Side-chain swaps in a minibinder against a molluscan RNase H-like domain

The target is a reverse transcriptase RNase H-like domain-containing protein from Mollusca.

Target sequence, possibly a single domain of the protein: MTRKGTPNKLLWSESAEKSFMSLRKALTKFPILKLPNLKEPFVLQTDASDRGIGAVLLQDDHGKKLPVAYASRKLKGAECAYATVEKECLAIVWAIQKFRRYLYGTEFIIETDHKPLMYLNRSKLTSSRLMRWALLLQPYRFRIVAIKGRDNVGADYLSRI

Starting minibinder, 80 residues: SKNRLIFLRKVKRATRQALDYILDVIKDNDDPDENFILILPTPVQYKDDDGDDAVAFVEAGYDSATNTVRVEVVPQKRSQ

All structures and binding effects here are computed predictions, not measurements.

The first design combines Phe36Trp, Glu59Leu, Glu72Asp and Gln76Lys, which together are predicted to help binding. On the binder's second strand, Leu59 gives up glutamate's salt bridge to target Arg24 and packs against Phe20, Leu23 and Arg24, a largely nonpolar patch that plausibly suits leucine. On the third strand, Asp72 retains its own bridge to Arg24 and adds contact with target Phe20, while Lys76 loses glutamine's hydrogen bonds to the target backbone. Trp36, on the first strand, lies against target Trp94 and Lys98 as phenylalanine did. No swap can be credited alone. All four carry forward into the reference, the best design so far, against which each new design is compared.

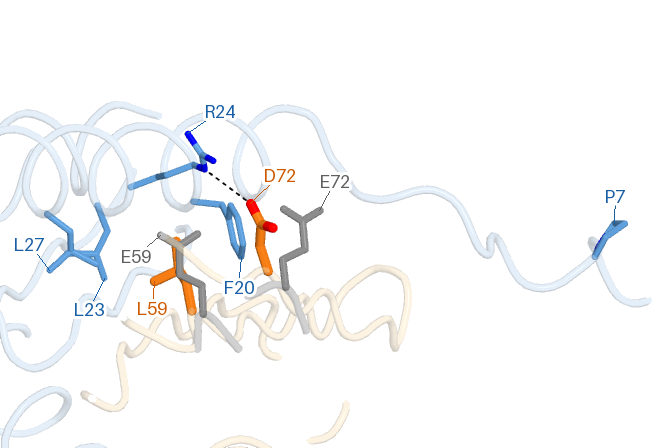
Glu59Leu and Glu72Asp near target Phe20, Leu23 and Arg24, with old side chains gray, new ones orange and target residues blue. Here and below, any dashes link polar atoms that lie close in one sampled model; the text follows the consensus of the predictions, so the two can differ.

The paired Tyr21Val and Arg70Lys swaps enhance predicted affinity for the target. In the binder's helix, Tyr21 packs against target Arg101 and Tyr102 and hydrogen-bonds to the Lys98 backbone, whereas valine only grazes the first two. On the third strand, Lys70 preserves arginine's packing against target Trp12 and Phe20 and its salt bridge to Glu17. These contacts do not readily explain the gain. Both swaps enter the reference.

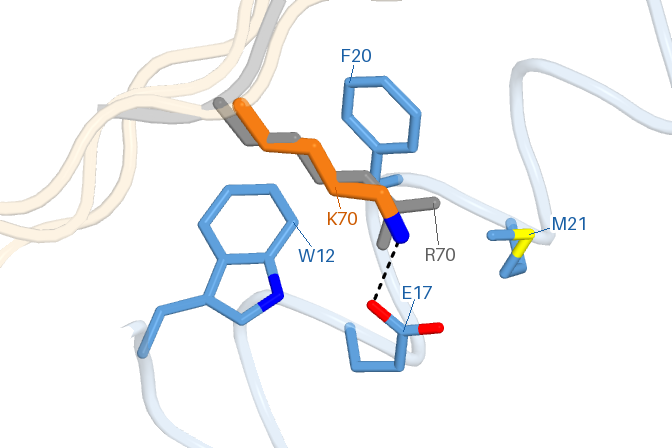
Arg70Lys beside target Trp12, Glu17 and Phe20.

According to the prediction, Leu40Ile with Lys70Gln makes the binder no better or worse at holding the target. Either isomer at first-strand position 40 touches target Ala69. Gln70 keeps contact with target Trp12 but loses Phe20 and the Glu17 salt bridge, suggesting that those two contacts are dispensable. Neither swap is kept.

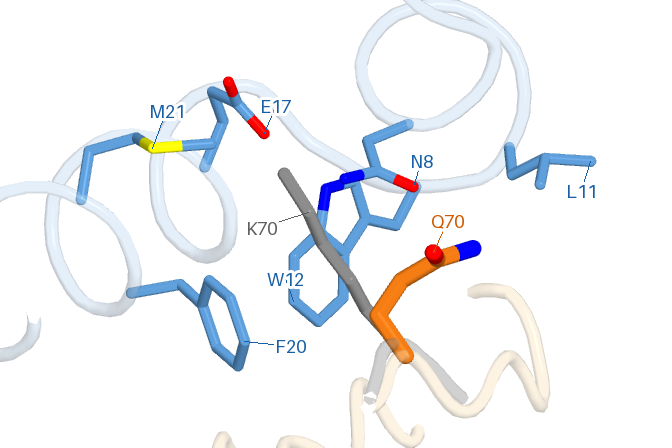
Lys70Gln near target Trp12, Glu17 and Phe20.

The computed outcome for Ala54Lys is no change in binding. Both side chains at this second-strand position only brush target Leu33, so the added charge appears to find no partner. The reference stands.

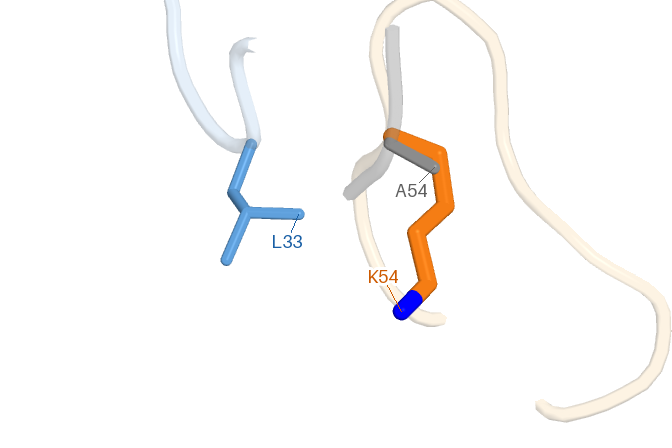
Ala54Lys next to target Leu33.

Consider Asn29Ser with Glu34Phe, both in the loop after the binder's helix. Relative to the reference, predicted affinity is lowered. Ser29 preserves the hydrogen bond to target Lys98. Glu34, however, forms salt bridges with target Arg73 and Lys98 and a hydrogen bond with Trp94, all lost when phenylalanine settles against target Arg73, Lys76 and Glu79. Removing an acid from this basic patch is the likelier cause, although it is not tested alone. Both swaps are dropped.

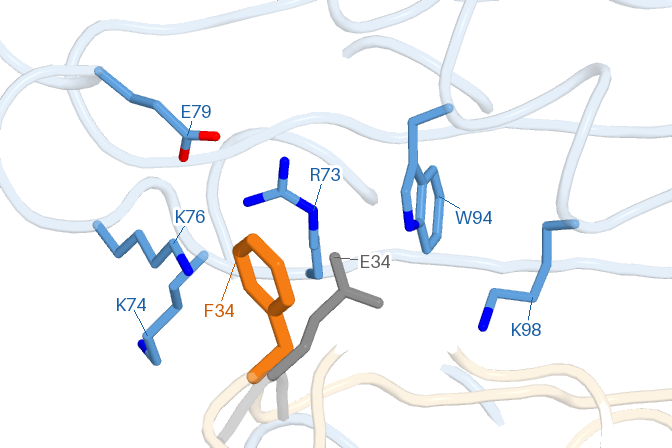
Glu34Phe among target Arg73, Lys76, Glu79, Trp94 and Lys98.

For this binder, Pro41Asn is predicted to help binding. Proline, on the first strand, rests against target Leu23, Pro67, Val68 and Tyr70. Asparagine contacts target Leu27 and Val68, hydrogen-bonds to the Pro67 backbone and forms a backbone-to-backbone hydrogen bond with Val68. Proline has no amide hydrogen to donate, so replacing it probably extends the strand pairing that binder Ile37 and Ile39 already make with target Ser72 and Tyr70. This design becomes the reference.

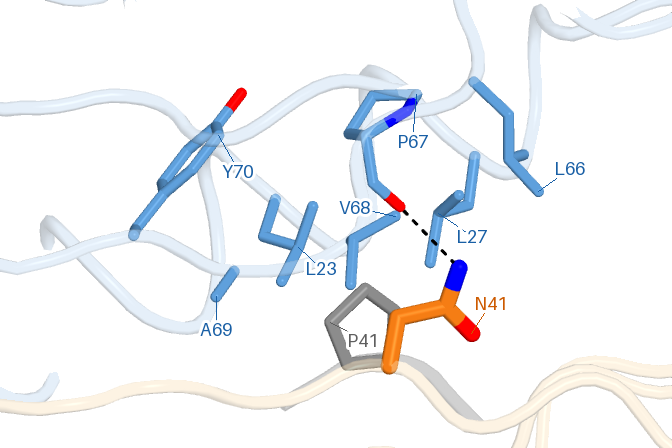
Pro41Asn alongside target Leu27, Pro67, Val68 and Tyr70.

The Val21Tyr swap is neutral with respect to predicted affinity. Val21 now packs against target Arg101 and Tyr102; tyrosine does the same and restores the hydrogen bond to the Lys98 backbone. This hints that the earlier paired gain owes little to valine itself, though the background now differs. Val21 stays.

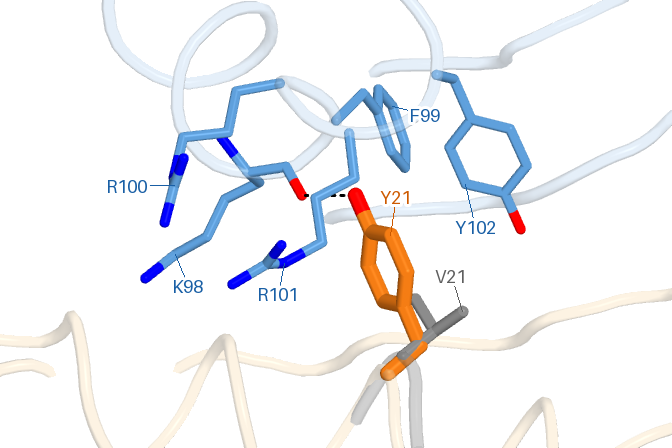
Val21Tyr near target Lys98, Arg101 and Tyr102.

According to the prediction, Val21Trp leaves the binder's hold on the target about the same. The large ring keeps valine's contacts with target Arg101 and Tyr102 and also reaches Phe99. Extra packing from this helix position apparently adds little, and the swap is not kept.

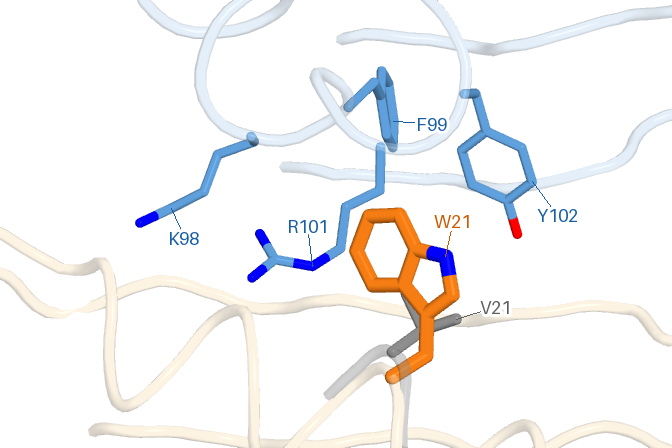
Val21Trp near target Phe99, Arg101 and Tyr102.

The modelled result for Lys70Ala is no change in binding. Alanine still touches target Trp12 but gives up Phe20 and the salt bridge to Glu17. An ion pair can contribute little when water competes for both charges, which may be the case here. The reference retains Lys70.

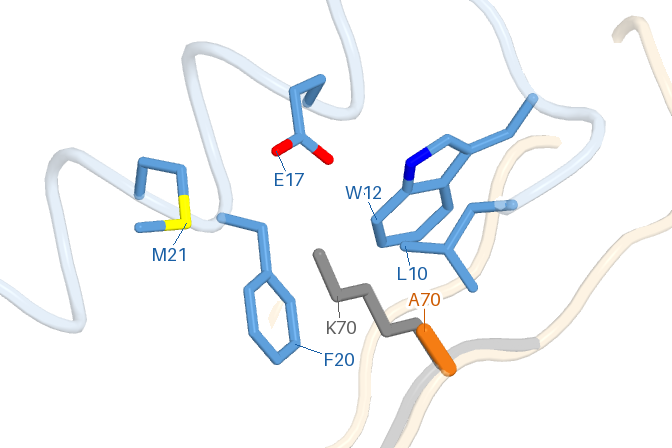
Lys70Ala beside target Trp12, Glu17 and Phe20.

Consider Ile37Leu with Ile39Leu. Predicted affinity falls far below that of the reference. Both first-strand residues keep their backbone hydrogen bonds, but position 37 loses contact with target Ser15 and position 39 with target Trp12. These losses seem small for so large an effect. Isoleucine's β-branched side chain favors strand geometry and may fit this surface more closely, although the comparable swap at position 40 is tolerated. The two effects cannot be separated, and both isoleucines stay.

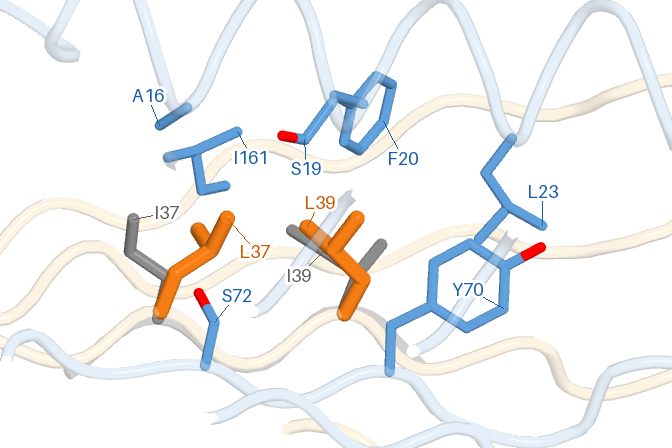
Ile37Leu and Ile39Leu against target Ala16, Phe20, Leu23, Tyr70 and Ser72.

For this binder, Leu59Ala with Asp63Pro is predicted to hinder binding severely. In the reference, Leu59 covers target Phe20, Leu23, Arg24 and Leu27, while Asp63 hydrogen-bonds to target Ser13 and touches Trp12 and Ala16. The new design cannot be placed reliably on the target, so its contacts are unknown. Alanine may leave the nonpolar patch uncovered, and proline may distort the second strand. Neither is kept.

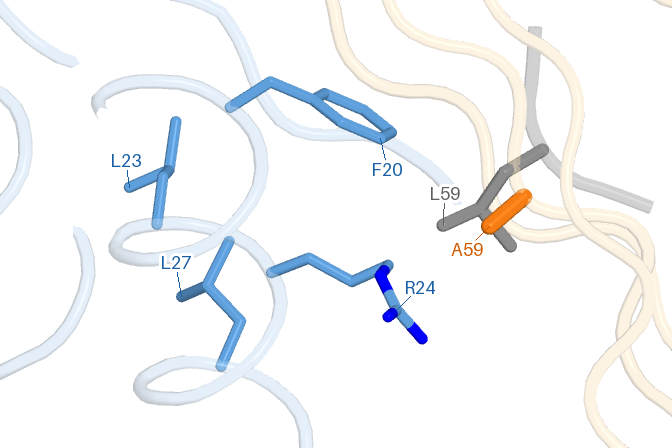
Leu59Ala with target Phe20, Leu23, Arg24 and Leu27.

The Asn35Arg swap is expected to be neutral for affinity. This loop asparagine only skims target Arg73 and Lys74, and arginine adds just a glancing contact with Ser72. The position seems too peripheral for the added positive charge to matter, and the reference is unchanged.

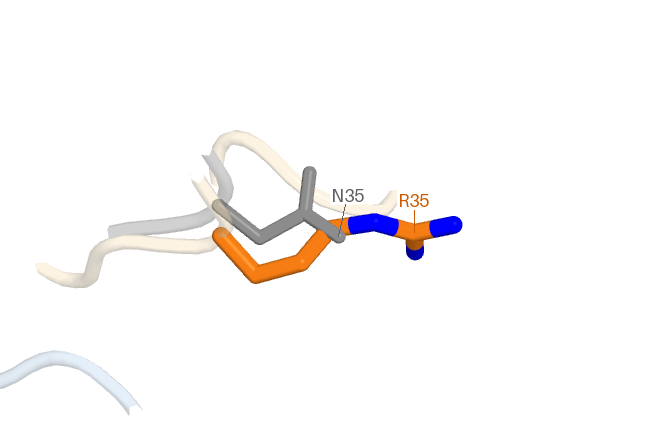
Asn35Arg, with no target residue close enough to be drawn.

According to the prediction, Asn29Pro, Leu38Asn, Leu40Met and Lys70Leu together make the binder much worse at holding the target. No dependable model of the complex emerges. In the reference, binder Asn29 hydrogen-bonds to target Lys98, binder Leu38 lies against target Phe99, and binder Leu40 makes only marginal contact. Because positions 40 and 70 tolerate other swaps, a constrained loop at 29 or a polar residue at 38 is the more plausible cause, but neither is isolated. All four are discarded.

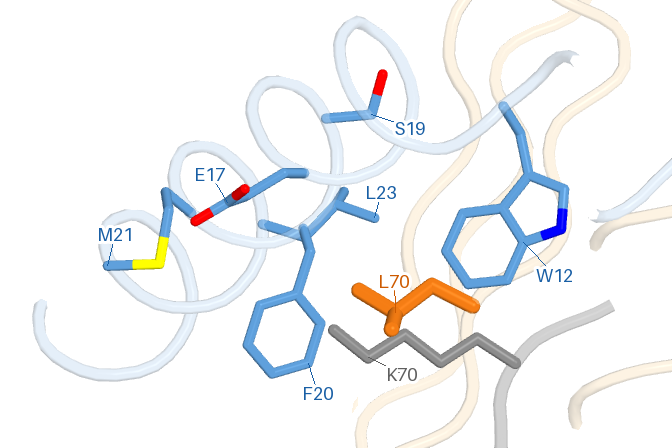
Lys70Leu with target Trp12, Glu17 and Phe20.

The computed verdict on Lys76Gly is no change in binding. In the current reference, binder Lys76 hydrogen-bonds to the backbone of target Leu27, Thr28 and Phe30 and touches Ile32, whereas glycine makes no consistent contact. The contacts do not explain why this loss is tolerated. Lysine is retained.

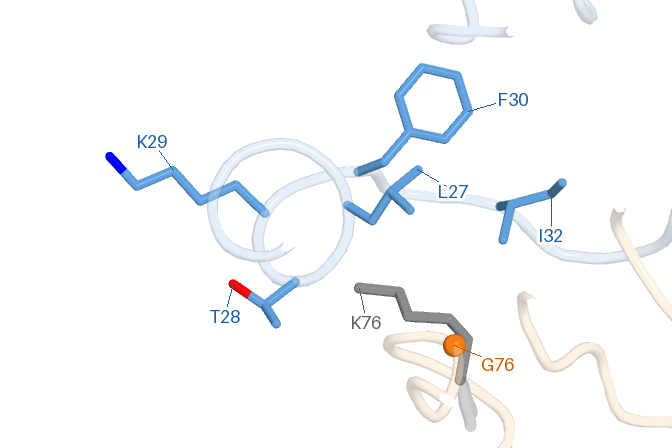
Lys76Gly near target Leu27, Thr28, Phe30 and Ile32.

Consider Val21Lys. Relative to the reference, predicted affinity is neither raised nor lowered. Lysine loses valine's contact with target Arg101 and scarcely reaches Tyr102, while binder Asp24 gains packing against Arg101. This fits a permissive position that accepts aliphatic, aromatic and basic side chains. Val21 remains.

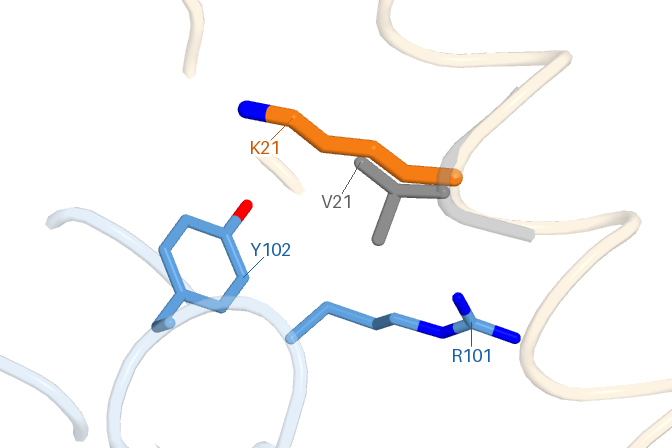
Val21Lys beside target Arg101 and Tyr102.

For this binder, combining Asp31Tyr, Asn41Leu, Lys70Thr and Val73Asp is predicted to hinder binding greatly. The bound arrangement is too uncertain to give new contacts. The swaps remove the charges that pair binder Asp31 with target Lys76 and binder Lys70 with target Glu17, and replace the asparagine beside target Pro67 and Val68. Binder Val73 hardly meets the target, so aspartate there might instead destabilize the binder's own sheet. The cause is unresolved, and none is kept.

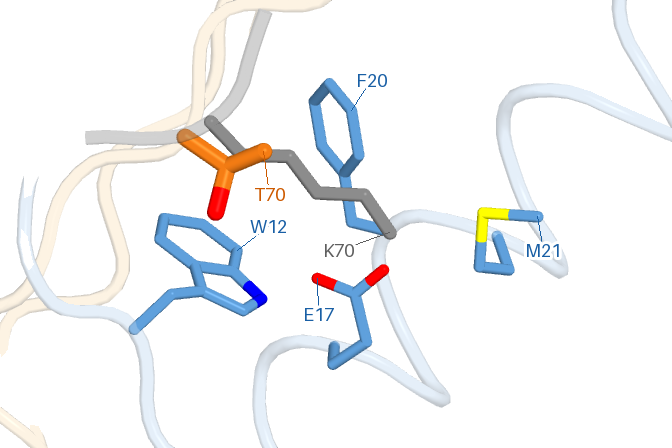
Lys70Thr with target Trp12, Glu17 and Phe20.

The best design overall is the reference established by Pro41Asn, which also carries Tyr21Val, Phe36Trp, Glu59Leu, Arg70Lys, Glu72Asp and Gln76Lys. Its interface is modelled with confidence, and its predicted binding is far better than that of the start.

Final sequence: SKNRLIFLRKVKRATRQALDVILDVIKDNDDPDENWILILNTPVQYKDDDGDDAVAFVLAGYDSATNTVKVDVVPKKRSQ

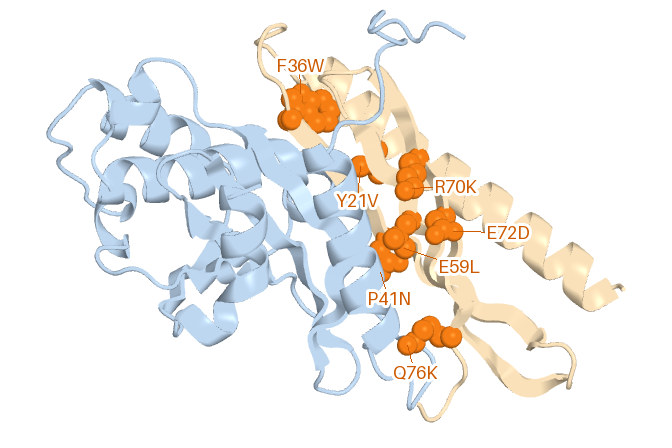
The final complex, with the target pale blue, the binder pale orange and side chains that differ from the start as orange spheres.

Against this target, the predictions favor a binder strand that pairs with the backbone of target Val68, Tyr70 and Ser72, with isoleucine at binder positions 37 and 39 and asparagine rather than proline at 41. Only that last preference is isolated by a single swap. Grouped swaps and contacts also support leucine at 59 over target Phe20 and Leu23, glutamate at 34 by target Arg73 and Lys98, and, more tentatively, an aromatic residue at 36, leucine at 38 and aspartate at 63 and 72. Binder positions 21, 35, 54, 70 and 76 each accept a very different side chain with little predicted effect. The predictions disfavor leucines at both 37 and 39, as well as combinations that remove the acid at 34, shrink Leu59, introduce proline at 29 or 63, or put polar residues at strand positions 38 or 73.